Side-chain replacements in a nanobody against an ApeI dehydratase-like protein

The target is an ApeI dehydratase-like domain-containing protein from Pseudomonadota, possibly one domain of it: MNPLLPEVLAVRRKCNESDELDEREASARVVLDLHVPPALAHFPGHFPGLPILPGVVQIDWAVRLARLHLPGCCAGAFSALEGIKFQALVLPDARLELALFWNAAKDRLEFSYANGQRKYSTGRLVFGAAA

The starting nanobody, numbered sequentially rather than by an antibody scheme: QWQLVESGGGLVQAGGSLRLSCTASGFTISDYDFGWYRQTAGNEREWVAFITIDGITSYADSVKGRFTISRDNAKNTVYLQMNSLKPEDTAVYYCAAVDSEYEDLYRPNMYWGQGTPVTVSS

None of these binders has been made or assayed, so every structure and effect on binding is a prediction.

The first step, Leu105 to Val in the binder's CDR3, is predicted to weaken binding. Leu105 hydrogen bonds through its backbone to the target's Gly55 and Val56, and its side chain lies against target Val56, Leu81 and Phe86. With valine the nanobody has no reliable placement, perhaps because the shorter, beta-branched side chain cannot reach into this hydrophobic patch. The starting design remains the baseline.

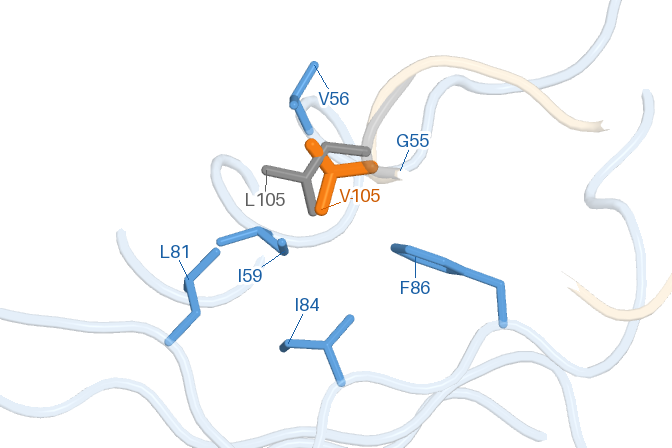
Leu105 to Val, with the old side chain gray, the new one orange, and target Gly55, Val56, Ile59, Leu81, Ile84 and Phe86 blue. Dashes in these pictures mark polar contacts in a single prediction; the text counts only contacts that most of the models share.

Asp54 to Glu, in CDR2, ranks worse than the baseline. Asp54 forms a salt bridge with the target's Arg118. Glutamate keeps the charge, yet the complex becomes uncertain, suggesting that the extra methylene puts the carboxylate in a less useful place.

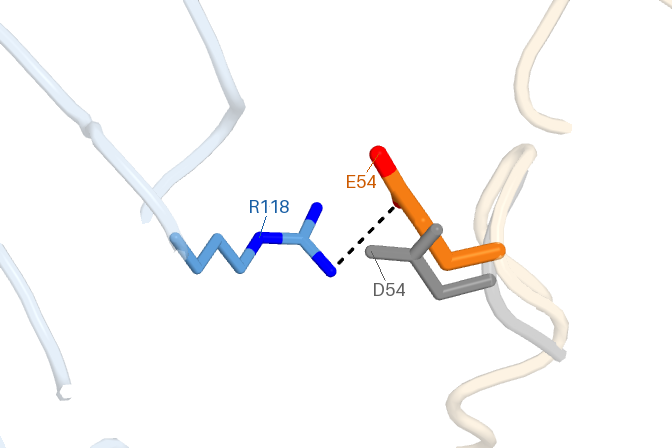
Asp54 to Glu beside target Arg118.

Pairing Asp33 to Leu in CDR1 with Leu105 to Val reduces predicted binding. Asp33 only grazes the target's Leu89, and the variant cannot be placed with confidence. Since the valine is unfavorable by itself, we learn little about position 33.

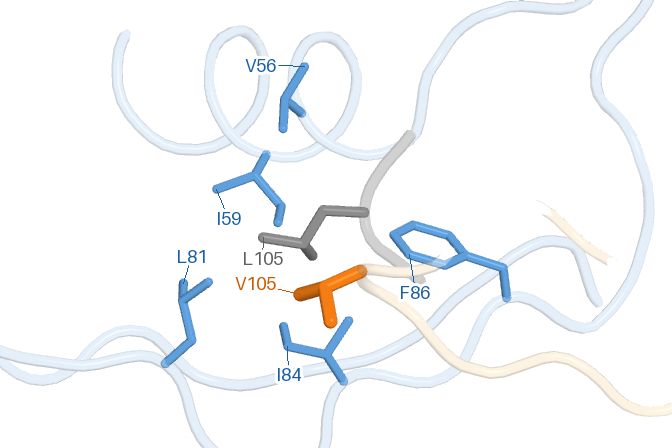
Leu105 to Val, with the variant laid onto the baseline pose, among target Val56, Ile59, Leu81, Ile84 and Phe86.

Asp54 to Gly scores below the baseline. The carboxylate that pairs with target Arg118 is gone, and no dependable binding mode emerges. Taken with the glutamate result, this suggests that both charge and reach matter here in the starting design.

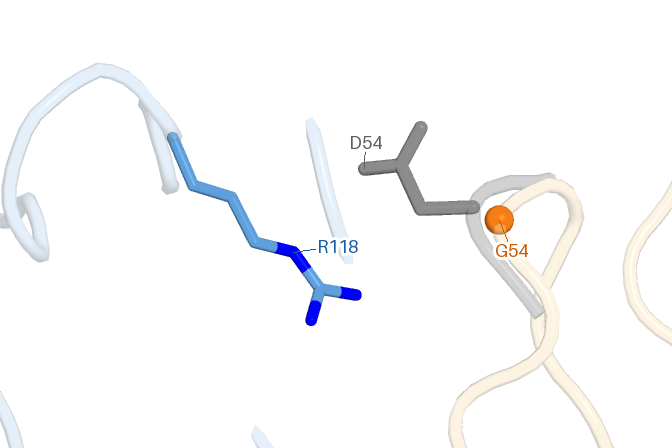
Asp54 to Gly beside target Arg118.

The binder's own Gly55 to Leu, in CDR2, leaves predicted binding essentially unchanged. Neither residue makes a persistent contact with the target, so the added hydrophobic surface presumably has nothing to bury against. The baseline keeps its glycine.

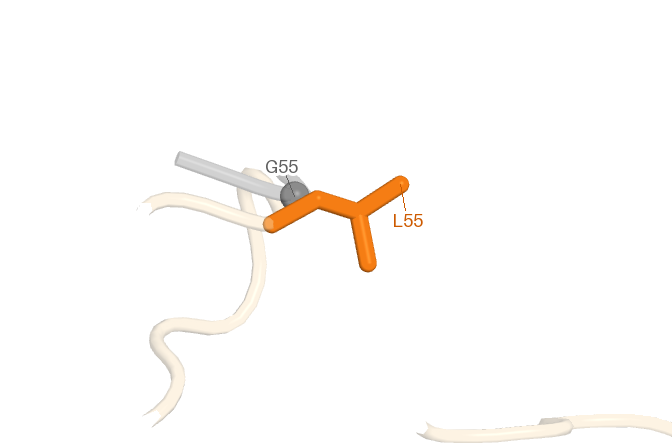
Binder Gly55 to Leu, with no target residue near enough to draw.

With Tyr102 to Trp in CDR3, the nanobody is predicted to bind more tightly. Tyrosine makes a backbone hydrogen bond to the target's Phe86 and rests on Phe86 and Leu89. Tryptophan keeps all of that and also covers Gln87 and Ala88, so the broader indole seems to fit this target loop better.

The surroundings adjust too. Binder Asp33 gains a salt bridge to target Arg118, binder Ile53 settles against that arginine, and binder Glu101 shifts from target Gln87 to Lys85. Binder Ser100 loses its backbone hydrogen bond to target Ala88, and binder Pro108 leaves target Ile52. The Trp102 design becomes the baseline.

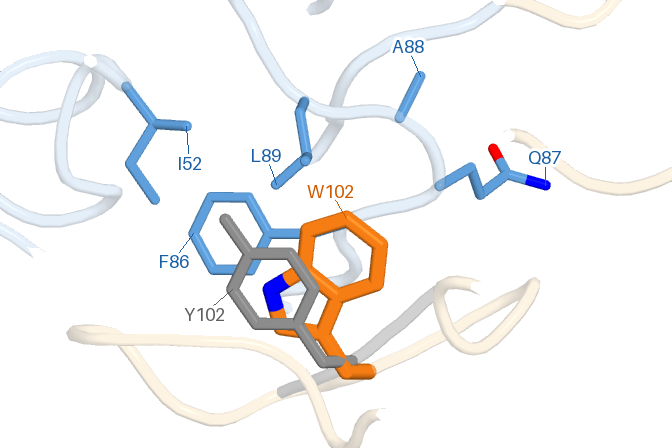
Tyr102 to Trp with target Ile52, Phe86, Gln87, Ala88 and Leu89.

On this background, Leu105 to Val is predicted to be very harmful. The leucine still sits against target Val56, Leu81 and Phe86, and shortening it again leaves the docking unresolved. The tryptophan evidently does not compensate.

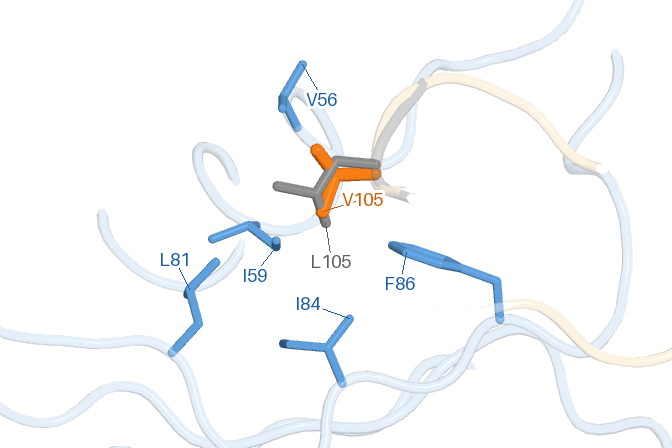
Leu105 to Val among target Val56, Ile59, Leu81, Ile84 and Phe86.

The next step combines Trp102 to Tyr with Tyr106 to Gly, both in CDR3, and ranks far worse. It gives up the indole over target residues 86 to 89, along with a ring that brushes target His46, Phe47 and Ile52, and yields no convincing complex. Glycine may also loosen the loop, but this step cannot separate the two replacements.

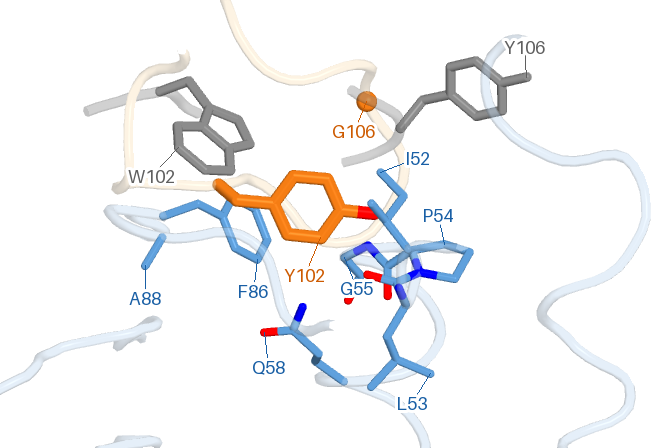
Trp102 to Tyr and Tyr106 to Gly, laid onto the baseline pose, with target residues including Ile52, Pro54, Gly55, Phe86 and Ala88.

Ser100 to Arg together with Glu103 to Thr, both in CDR3, improves predicted binding. Before and after, position 100 only skims the target's Phe86 and Gln87, and position 103 its Ile84 and Phe86. Elsewhere, binder Pro108 returns to target Ile52, while binder Glu101 loses a salt bridge to target Lys85. The pair makes an acidic loop less negative, but the contacts do not explain the gain, and neither replacement can take the credit alone. Both enter the baseline.

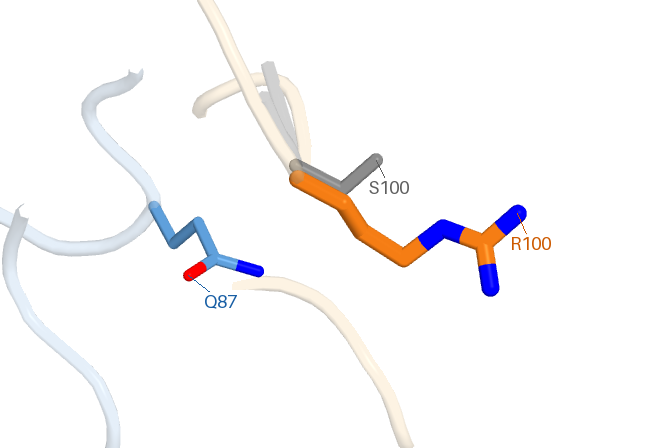
Ser100 to Arg beside target Gln87.

Trp102 to Tyr, now on its own, scores far below the baseline. Tyrosine retains the backbone hydrogen bond and packing with target Phe86 but lets go of Gln87, Ala88 and Leu89. Binder Trp47 and Ile53 also lose contact with target Gly49 and Arg118, respectively, although binder Met110 picks up target Leu50. Because the hydrogen bond survives, tryptophan's advantage probably lies in its larger ring surface.

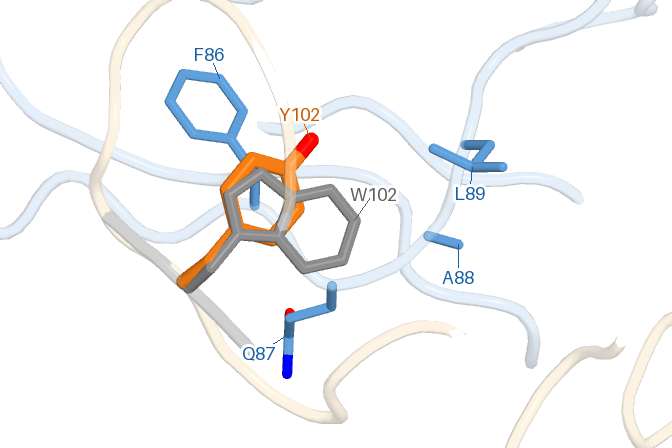
Trp102 to Tyr with target Phe86, Gln87, Ala88 and Leu89.

With Glu101 to Leu in CDR3, the design is predicted to bind much more weakly. The glutamate lies against the target's Lys85, and the leucine variant finds no well-defined position on the target. Hydrophobic bulk appears to be a poor substitute for an acid beside this lysine.

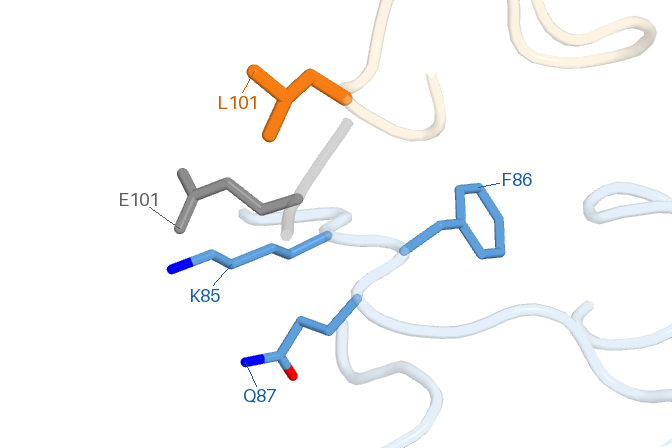
Glu101 to Leu with target Lys85, Phe86 and Gln87.

Glu101 to Ser also ranks far worse, again with an unreliable complex. A small polar residue does not serve either, which points to glutamate's combination of length and negative charge near target Lys85, even though this baseline shows no salt bridge there.

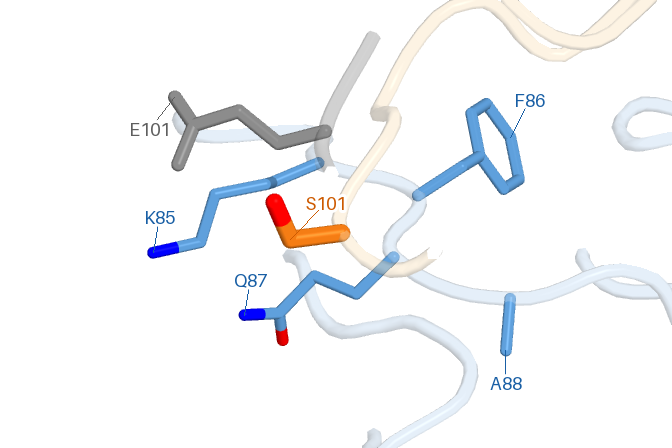
Glu101 to Ser, laid onto the baseline pose, with target Lys85, Phe86, Gln87 and Ala88.

Asp99 to Pro, in CDR3, is predicted to be helpful. Either residue makes only glancing contact with target Gln87, and the differences appear elsewhere. Binder Glu101 recovers its salt bridge to target Lys85, binder Tyr106 gains a backbone hydrogen bond to target Gly55, and framework Glu44 meets target Pro48, while binder Pro108 slips off target Ile52. Proline restricts the backbone, so it may hold CDR3 in a shape that presents its other residues well. It joins the baseline.

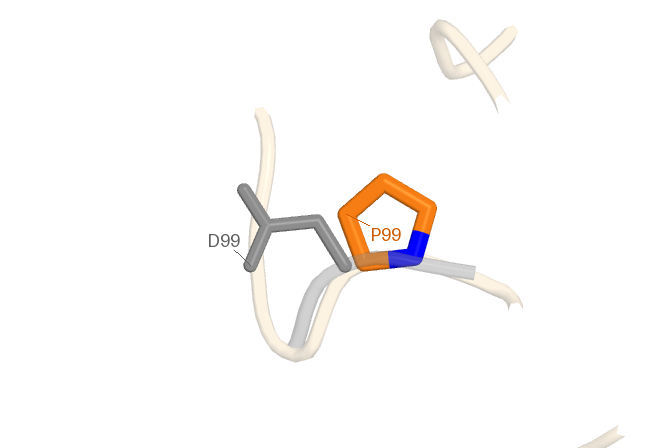
Asp99 to Pro, with no target residue near enough to draw.

Predicted binding is sharply reduced by Trp102 to Asn. The model no longer settles on a clear arrangement of the two proteins. A small polar amide is unlikely to replace the indole's coverage of target Phe86 through Leu89, in keeping with the tyrosine result.

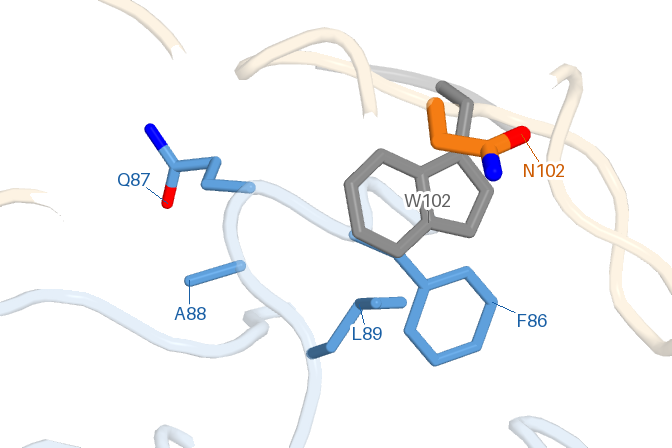
Trp102 to Asn with target Phe86, Gln87, Ala88 and Leu89.

Pro108 to Trp, in CDR3, scores far below the baseline. The proline rests on target Leu89, whereas the variant's placement is too uncertain to read contacts from. There may be no room for an indole here, or the loop may depend on proline's constraint.

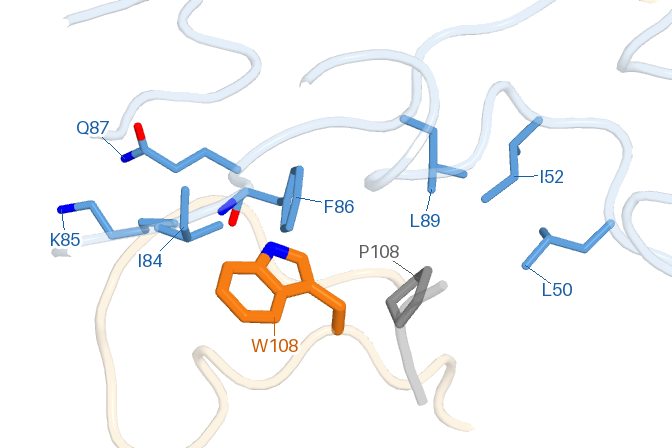
Pro108 to Trp, laid onto the baseline pose, with target residues including Leu50, Ile52, Phe86 and Leu89.

Trp102 to Tyr combined with Asp104 to Thr, also in CDR3, ranks far worse. Tyrosine keeps the backbone hydrogen bond to target Phe86 and still lies on Phe86 and Leu89, but loses Gln87 and Ala88. Position 104 hardly reaches target Phe86 with either side chain. Binder Tyr106 also loses its packing with target Phe47 and its hydrogen bond to target Gly55. The earlier reversion to tyrosine makes the missing indole a likely cause, leaving the threonine's effect unknown.

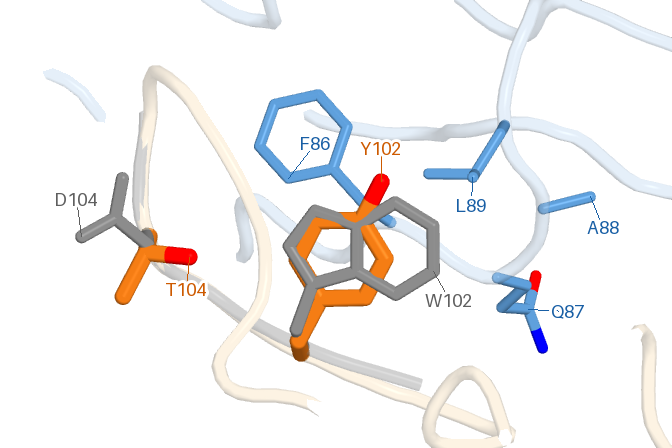
Trp102 to Tyr and Asp104 to Thr with target Phe86, Gln87, Ala88 and Leu89.

Ile53 to Phe, in CDR2, is predicted to be harmful. In this background both side chains make only marginal contact with target Arg118, and the variant brings binder Thr52 against that arginine. These contacts do not account for the decline, and the baseline keeps Ile53.

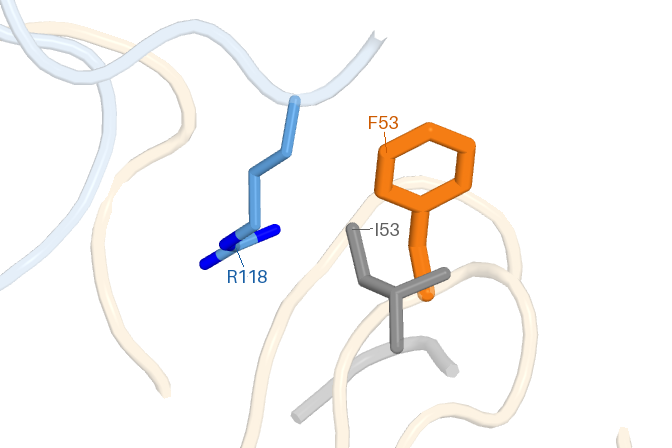
Ile53 to Phe beside target Arg118.

The best design overall carries Asp99 to Pro, Ser100 to Arg, Tyr102 to Trp and Glu103 to Thr, all in CDR3. It ranks far better than the start, although its modelled interface is only moderately confident.

Its sequence is: QWQLVESGGGLVQAGGSLRLSCTASGFTISDYDFGWYRQTAGNEREWVAFITIDGITSYADSVKGRFTISRDNAKNTVYLQMNSLKPEDTAVYYCAAVPREWTDLYRPNMYWGQGTPVTVSS

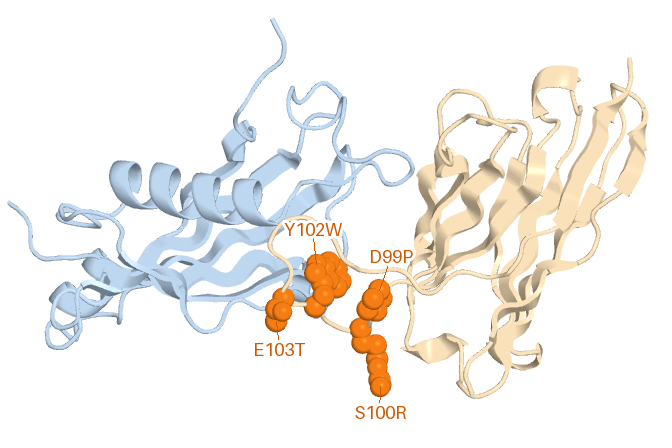
The whole final complex, with the target pale blue, the binder pale orange, and side chains that differ from the start as orange spheres.

For this target, the predictions favor a CDR3 that combines backbone hydrogen bonds with well-fitted hydrophobic side chains. Position 102 does best with tryptophan spread over target Phe86 through Leu89, and position 105 with leucine reaching target Val56, Leu81 and Phe86. Position 101 favors glutamate beside target Lys85. Proline is favored at 108, on target Leu89, and at 99, where it probably shapes the loop. Arg100 and Thr103 are supported only as a pair.

Around that core, binder Tyr106 and Arg107 meet target Phe47, binder Phe50 covers target Leu89 and Leu91, and framework Tyr37, Glu44, Arg45 and Trp47 line the target loop from Pro48 to Pro51, though none of these is probed alone. Target Arg118 takes an aspartate partner from the binder, Asp54 at the start and Asp33 in the final design. The predictions argue against smaller side chains at binder positions 102 and 105, losing the acid at 101, glutamate or glycine at 54, and bulky aromatics at 53 or 108.